The target was a copper binding protein from Sulfolobaceae.

Target sequence: MAKIRKLEVEVRNMCCGHCATNVSKSVKEISGVREVDVDLREGLAFISIDEKADMNRVINNIREKITDLGYMVGEIKIIGGV

Starting antibody Fv, with the heavy and light chains each numbered sequentially: VH: QVQLVQSGAEVKKPGSSVKVSCKASGGSLSIVFFSWVRQAPGQGLEYLGWIEPQYDITKYNEKFKGRVTITADKSTSTAYMELSSLRSEDTAVYYCARNESESEDGEEPGNYWGQGTMVTVSS VL: DVVMTQSPLSLPVTLGQPASISCRSSQSLLYRYGYAYLYWFQQRPGQSPRRLIYKISNRASGVPDRFSGSGSGTDFTLKISRVEAEDVGVYYCMQGLQGYGTFGQGTKLEIK

Co-folded model of the target and the binder:
Amino acid sequence: MAKIRKLEVEVRNMCCGHCATNVSKSVKEISGVREVDVDLREGLAFISIDEKADMNRVINNIREKITDLGYMVGEIKIIGGV
Amino acid sequence: QVQLVQSGAEVKKPGSSVKVSCKASGGSLSIVFFSWVRQAPGQGLEYLGWIEPQYDITKYNEKFKGRVTITADKSTSTAYMELSSLRSEDTAVYYCARNESESEDGEEPGNYWGQGTMVTVSS
Amino acid sequence: DVVMTQSPLSLPVTLGQPASISCRSSQSLLYRYGYAYLYWFQQRPGQSPRRLIYKISNRASGVPDRFSGSGSGTDFTLKISRVEAEDVGVYYCMQGLQGYGTFGQGTKLEIK
Repeated sequence: MAKIRKLEVEVRNMCCGHCATNVSKSVKEISGVREVDVDLREGLAFISIDEKADMNRVINNIREKITDLGYMVGEIKIIGGV
Repeated sequence: QVQLVQSGAEVKKPGSSVKVSCKASGGSLSIVFFSWVRQAPGQGLEYLGWIEPQYDITKYNEKFKGRVTITADKSTSTAYMELSSLRSEDTAVYYCARNESESEDGEEPGNYWGQGTMVTVSS
Repeated sequence: DVVMTQSPLSLPVTLGQPASISCRSSQSLLYRYGYAYLYWFQQRPGQSPRRLIYKISNRASGVPDRFSGSGSGTDFTLKISRVEAEDVGVYYCMQGLQGYGTFGQGTKLEIK
């Protein structure tokens, strides 16, 4: 069907499962985001983005949502280049 | 079906630079990555980096800090790899590969390879 | 840095017999939620590499079902159930965890 972009987002200072759920819910609200999977142990969020969405806008919104929850955004990697 | 055609073989002197091209024809142009991999004679594969042309985003193997530059021209579906300050150990076949992003339905993402470009660095 | 170690580096096999190639990573490659960054490539003599297996166990299009991939964590295996003459070549595992690929040393498969 549609192509997706996959991002790996480092999220620092998540301390519990409730934190991971809040990140997942908040990031999923962003237009163009299809899936969010948060790994609390590794401090990573795996985010799938619709190909039609502006990746720069989505990334900016991800940073804003996560920062507004009180967490820090680290490195953002694009998955799929290999 | 996607085809990748690379520029021809090159012979270079130490200290110079080489720029190899990789032109893609056919296939969809939505979310694609061009990767560069090299292979010295009798040796294994070594990854150099990739570019995602739509957003001009690159990622490099840190081993090649400051020596490799990967660019792309979206209008011609062509990727380029430039390696500077060449040494004899840079003698290798340089391959480009084109990777497609995943589809929502889980369909296998495409993976295509060019024919390779021999770069010989000799004194 | 993730280091990929293959064994054996040389694998002579009798036609029709099974072959098995091991790949170990210095760090776990399995992320939860299906994000597994382990691939296998084949390079026949004089040819460009081609992808055999993506995400540990998924055969790429056009790859015969005698090829299978398995493993988890740090230990991964490529198996060929019955080696054919066309399987001669070098096999590489590769990880993508660091955002770019890192290959193992390669395993040269030969018919003895």

Nothing was measured in the lab; all structures and effects on binding were computed predictions.

## Heavy W50Y

As a result of heavy W50Y, predicted affinity fell sharply. In the starting sequence, this CDR-H2 tryptophan had rested against target I78 and G81, near the target's C-terminus. With tyrosine there, the complex could not be modelled reliably, so there were no new contacts to explain the loss. The edit was dropped.

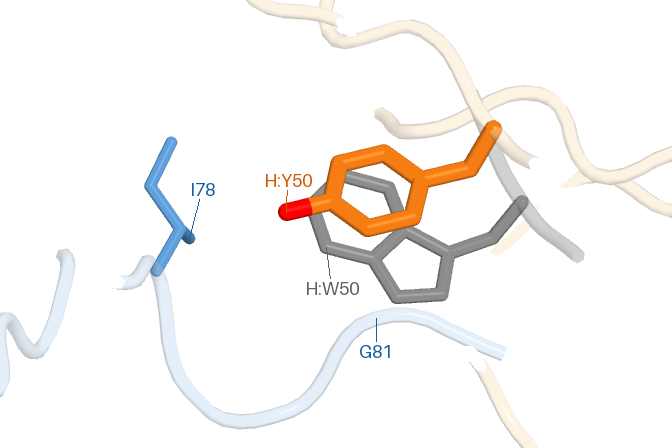
Heavy W50Y beside target I78 and G81, with the old side chain in gray, the new one in orange and target residues in blue. In every panel, a dashed line is a polar contact in that particular model; a bond that most other predictions lack is treated as absent in the text.

## Heavy Y55E

Swapped into the parent sequence, heavy Y55E impaired predicted binding. The CDR-H2 tyrosine had lain against target R5, M55 and N56 and hydrogen-bonded to the M55 backbone. Glutamate formed a salt bridge with target R5 but gave up the other contacts, and neighbouring heavy Q54 lost its hydrogen bond to that arginine. The new charge pair apparently did not repay those losses, and the edit was not kept.

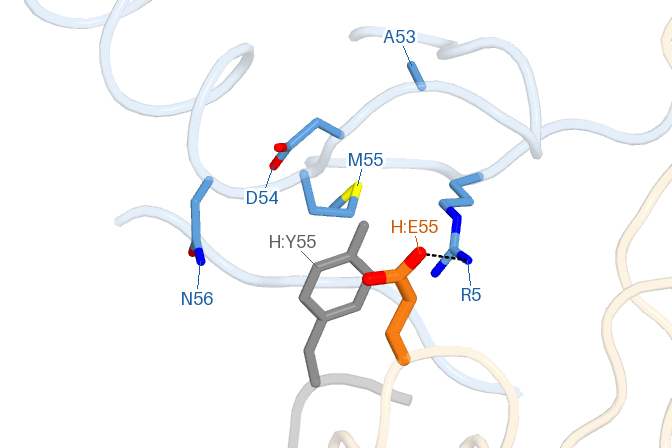
Heavy Y55E with target R5, A53, D54, M55 and N56.

## Light Y35E

The short version for light Y35E: better predicted binding. This CDR-L1 tyrosine had packed against target K6 and F46, and glutamate traded that packing for a salt bridge with K6. Light K55 also sat close to target K6, so an acid may have helped by offsetting the neighbouring positive charges. Several heavy-chain contacts shifted too, which left the cause less certain. The edit became part of the parent sequence.

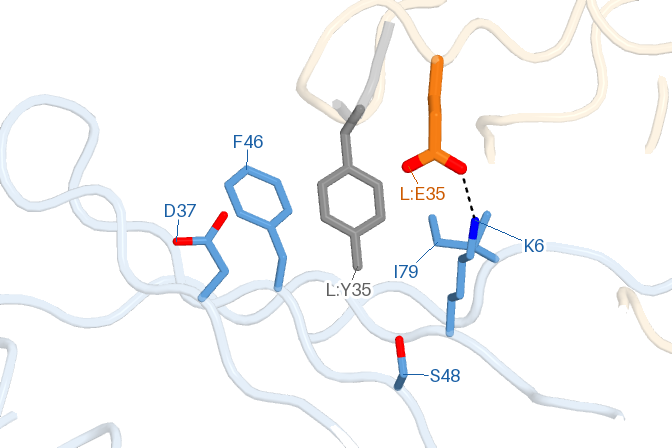
Light Y35E with target K6, D37, F46, S48 and I79.

## Heavy E52Y

After heavy E52Y, the modelled affinity for the target was lower. In the parent sequence, this CDR-H2 glutamate only grazed target R5, whereas tyrosine packed against both R5 and M55. Nearby, heavy Y55 lost its hydrogen bond to the target K52 backbone and heavy I31 lost contact with target E51, although other packing was gained. A new ring close to heavy Y55 may have unsettled the surrounding loops. The variant was set aside.

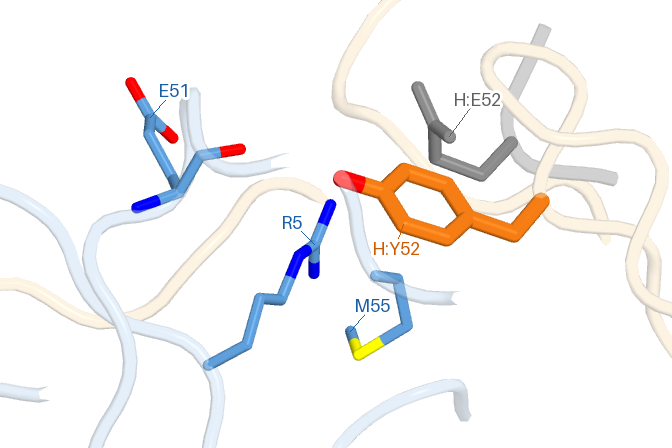
Heavy E52Y with target R5, E51 and M55.

## Heavy N99L and light Y33F

As a result of heavy N99L and light Y33F together, computed affinity decreased greatly. Heavy N99, in CDR-H3, had touched target V82 and hydrogen-bonded to its backbone, while light Y33, in CDR-L1, had touched and hydrogen-bonded to target D37. Both edits removed side-chain hydrogen-bonding groups, a plausible cost. However, the variant gave no dependable structure of the complex, and the loss could not be assigned to either edit. Neither was carried forward.

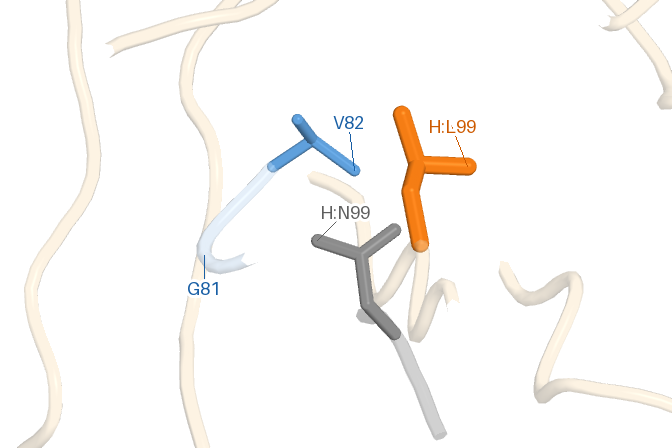
Heavy N99L with target G81 and V82.

## Heavy F33Q

Placed in the parent sequence, heavy F33Q severely weakened predicted binding. The CDR-H1 phenylalanine had packed against target R5 and G81, but glutamine only brushed those residues, G80 and V82. The salt bridge from heavy E100 to target K3 also disappeared, as did the hydrogen bond from light Y31 to the target L7 backbone. A flexible, polar side chain probably could not replace the ring's broad packing surface. Phenylalanine stayed.

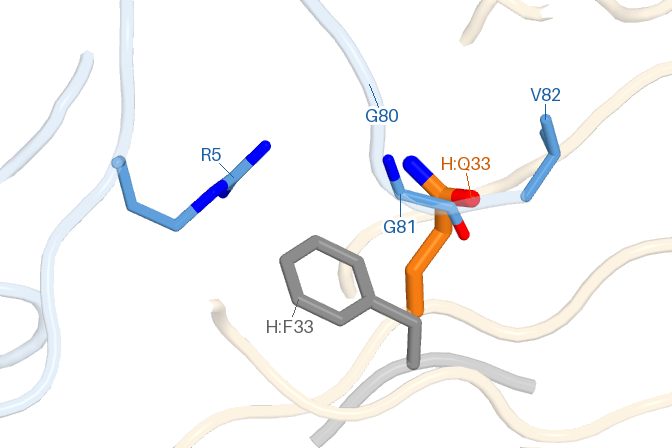
Heavy F33Q with target R5, G80, G81 and V82.

## Heavy E102D

In short, the prediction for heavy E102D was worse binding. Both acids at this CDR-H3 position made a backbone-to-backbone hydrogen bond with target I4, and both packed against and formed a salt bridge with target K6. The direct contacts therefore did not explain the result. Aspartate is a methylene shorter and may have held the same partners in a less comfortable geometry. The parent sequence kept glutamate.

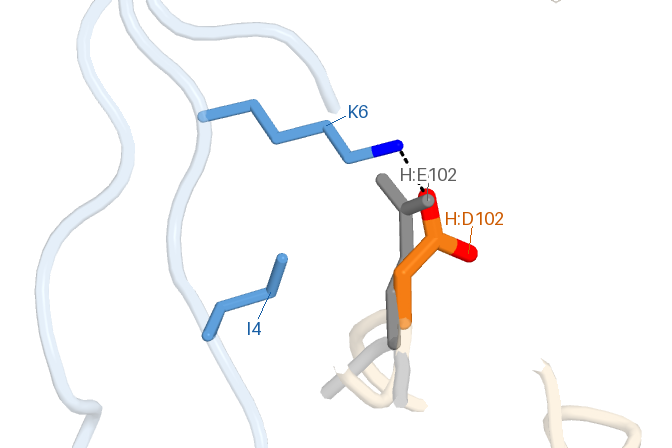
Heavy E102D with target I4 and K6.

## Heavy E104W

After heavy E104W, the expected affinity was much lower. This CDR-H3 glutamate had formed a salt bridge with target R34, packed against I4 and R34, and paired its backbone with that of target A2. No reliable binding arrangement emerged for the variant, so the cause could only be inferred: tryptophan removed the charge that suited the arginine and added considerable bulk. The edit was discarded.

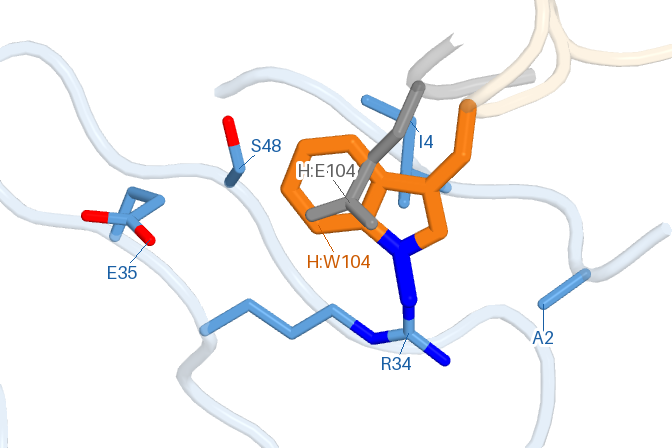
Heavy E104W with target A2, I4, R34, E35 and S48.

## Heavy I31L

As a result of heavy I31L, predicted affinity increased. The CDR-H1 isoleucine had touched target E51 and hydrogen-bonded to it through its own backbone. Leucine reached both target E51 and K52, and its backbone bonded to target R5 instead. Hydrogen bonds also appeared from heavy S101 to target R5 and from the heavy Y55 backbone to target N56. Moving the side-chain branch away from the backbone may have let the loop settle more closely. The edit was carried forward.

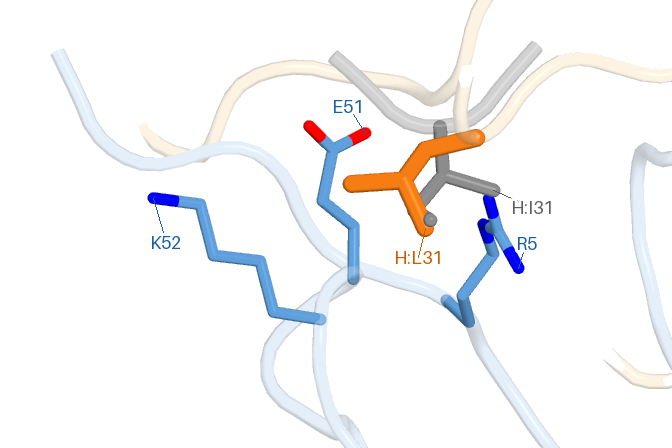
Heavy I31L with target R5, E51 and K52.

## Heavy E52Y and Y55D

Swapped into the parent sequence together, heavy E52Y and Y55D boosted modelled binding. Heavy position 52 gave up the salt bridge it made with target R5 in this parent, and its tyrosine hydrogen-bonded to R5 while packing against R5 and M55. Heavy D55 took over the salt bridge, kept the backbone hydrogen bond to target N56, and bonded to the backbone of target M55 in place of K52. It also came close to the like charge of target D54.

Heavy E52Y alone had been unfavorable in an earlier parent, which suggested that the ring worked better with a small acid at heavy 55 than with another tyrosine. Heavy Y55D was never tried alone, so the credit belonged to the pair. Both edits were kept.

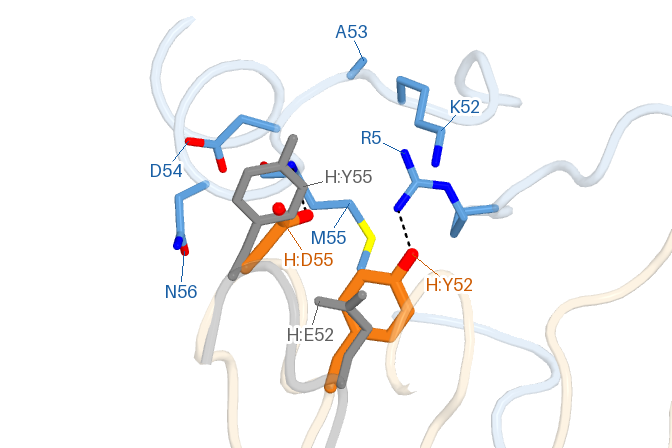
Heavy Y55D and E52Y with target R5, K52, A53, D54, M55 and N56.

## Heavy W50G

The short version for heavy W50G: likely no change in predicted binding. The tryptophan had touched target I78, and glycine made no lasting contact. Heavy Y52 picked up packing against I78, perhaps compensating. Tryptophan thus appeared dispensable in this parent, and lost bulk alone was a poor explanation for the earlier heavy W50Y result. With no clear gain, the parent sequence retained tryptophan.

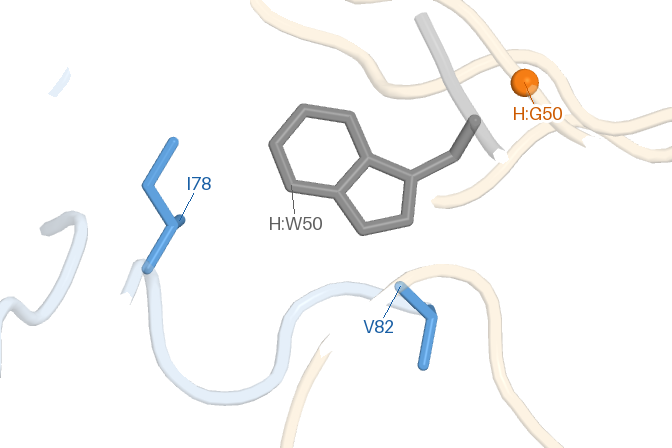
Heavy W50G with target I78 and V82.

## Heavy Y52E and E104D

After heavy Y52E and E104D, computed affinity was far lower. Glutamate at heavy 52 formed a salt bridge with target R5 but lost the tyrosine's packing against R5 and M55. Heavy D104 preserved the salt bridge to target R34 and the backbone pairing with A2, and added contacts with target M1 and A2. The missing ring, repulsion between acids at heavy 52 and 55, or the shorter reach at heavy 104 could each have contributed. The variant did not separate them, and both edits were dropped.

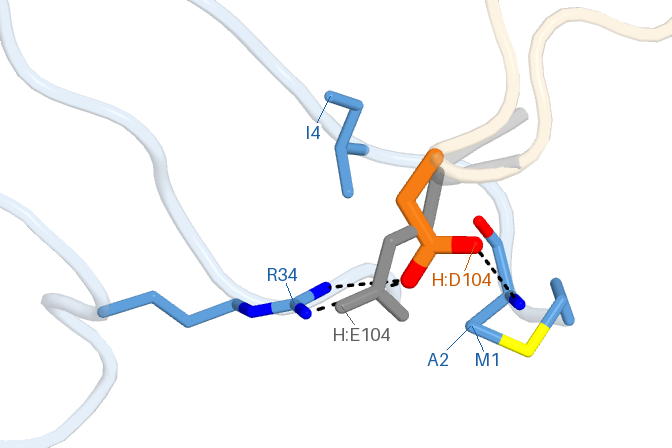
Heavy E104D with target M1, A2, I4 and R34.

## Light L30N and Y33R

As a result of light L30N and Y33R, predicted affinity rose. Both sat in CDR-L1, where position 30 made no persistent target contact before or after. At light 33, the tyrosine's hydrogen bond to target D37 gave way to a glancing contact from arginine, while elsewhere heavy N99 gained packing against target G81. A positive charge near the acidic D37 may have helped, but the contacts explained little and neither edit was isolated. Both entered the parent sequence.

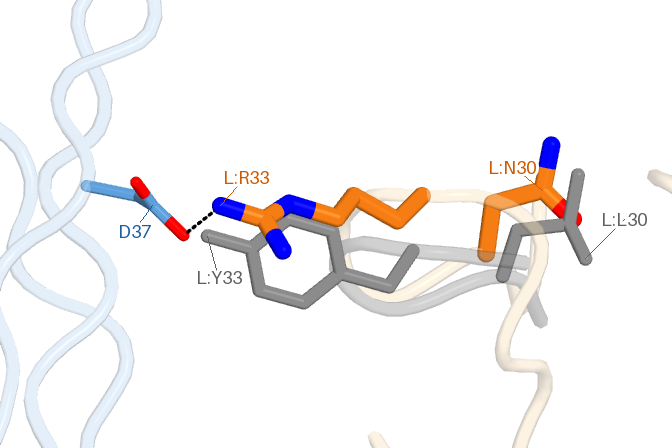
Light Y33R and L30N with target D37.

## Heavy D55S

Introduced into the parent sequence, heavy D55S weakened modelled binding. Serine kept the hydrogen bonds to target M55 and N56 but lost the salt bridge to R5, and heavy Y52 also lost its hold on that arginine. Removing the acid ended the like-charge approach to target D54, yet engaging R5 seemed to be worth more than that relief. Aspartate stayed.

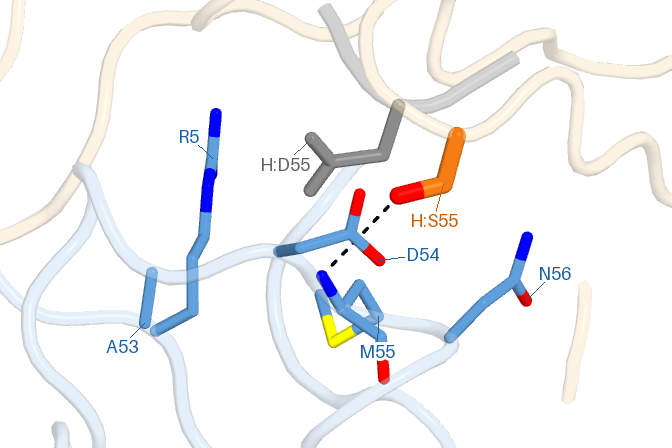
Heavy D55S with target R5, A53, D54, M55 and N56.

## Light Y31T

In brief, light Y31T was predicted to bind worse. This CDR-L1 tyrosine had spread across target K6, L7, E8, F46 and I79 and hydrogen-bonded to the L7 backbone. Threonine reached only F46, presumably being too short to cover these neighbouring strands. A new contact between light R32 and target D39 apparently did not make up the difference, and the edit was not kept.

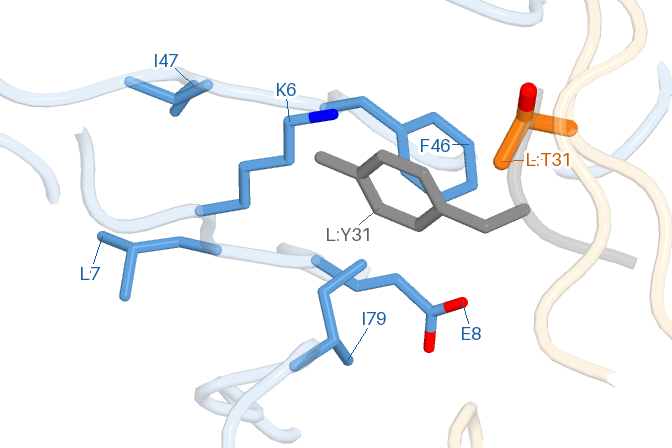
Light Y31T with target K6, L7, E8, F46, I47 and I79.

## Final design and target preferences

The best design overall carried heavy I31L, E52Y and Y55D with light L30N, Y33R and Y35E. It was predicted to bind far better than the starting sequence, and its interface was modelled with confidence.

Final sequence: VH: QVQLVQSGAEVKKPGSSVKVSCKASGGSLSLVFFSWVRQAPGQGLEYLGWIYPQDDITKYNEKFKGRVTITADKSTSTAYMELSSLRSEDTAVYYCARNESESEDGEEPGNYWGQGTMVTVSS VL: DVVMTQSPLSLPVTLGQPASISCRSSQSLNYRRGEAYLYWFQQRPGQSPRRLIYKISNRASGVPDRFSGSGSGTDFTLKISRVEAEDVGVYYCMQGLQGYGTFGQGTKLEIK

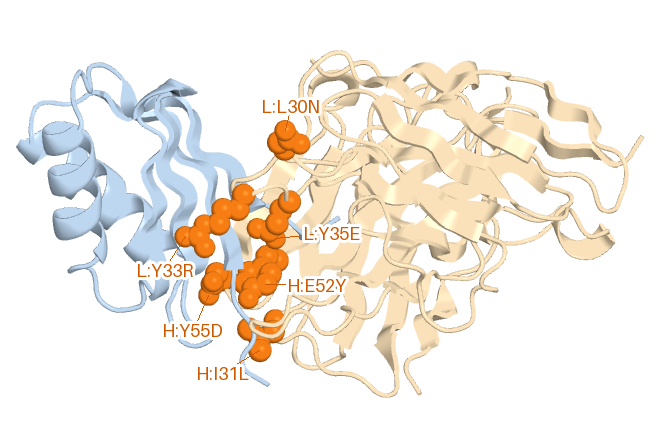
The whole final complex, with the target in pale blue, the binder in pale orange and the side chains that differ from the start as orange spheres.

The predictions favored acids facing the target's basic residues: heavy E100 at target K3, heavy D55 at R5, heavy E102 and light E35 at K6, and heavy E104 at R34. CDR-H3 also held the backbone of target A2 and I4. Placement appeared to matter as well as charge, since heavy 102 did better with glutamate than aspartate, and target R5 was best served by tyrosine at heavy 52 paired with aspartate at heavy 55. The charge pattern reversed at target E35 and D37, which formed salt bridges with light R32. Nearby, light R33 was favored together with light N30.

For packing, the predictions favored aromatic rings at heavy 33, against target I78 and G81, and at light 31, across the target's strands, along with leucine over isoleucine at heavy 31. They disfavored replacing those rings with smaller polar residues, putting serine at heavy 55 or tryptophan at heavy 104, and removing the polar groups of heavy N99 and light Y33 together. Heavy 50 tolerated glycine in a later parent but fared very poorly as tyrosine in the starting sequence. Both variants with acids at heavy 52 and 55 at once lost ground, so the predictions favored a ring and a single acid at these positions beside target R5.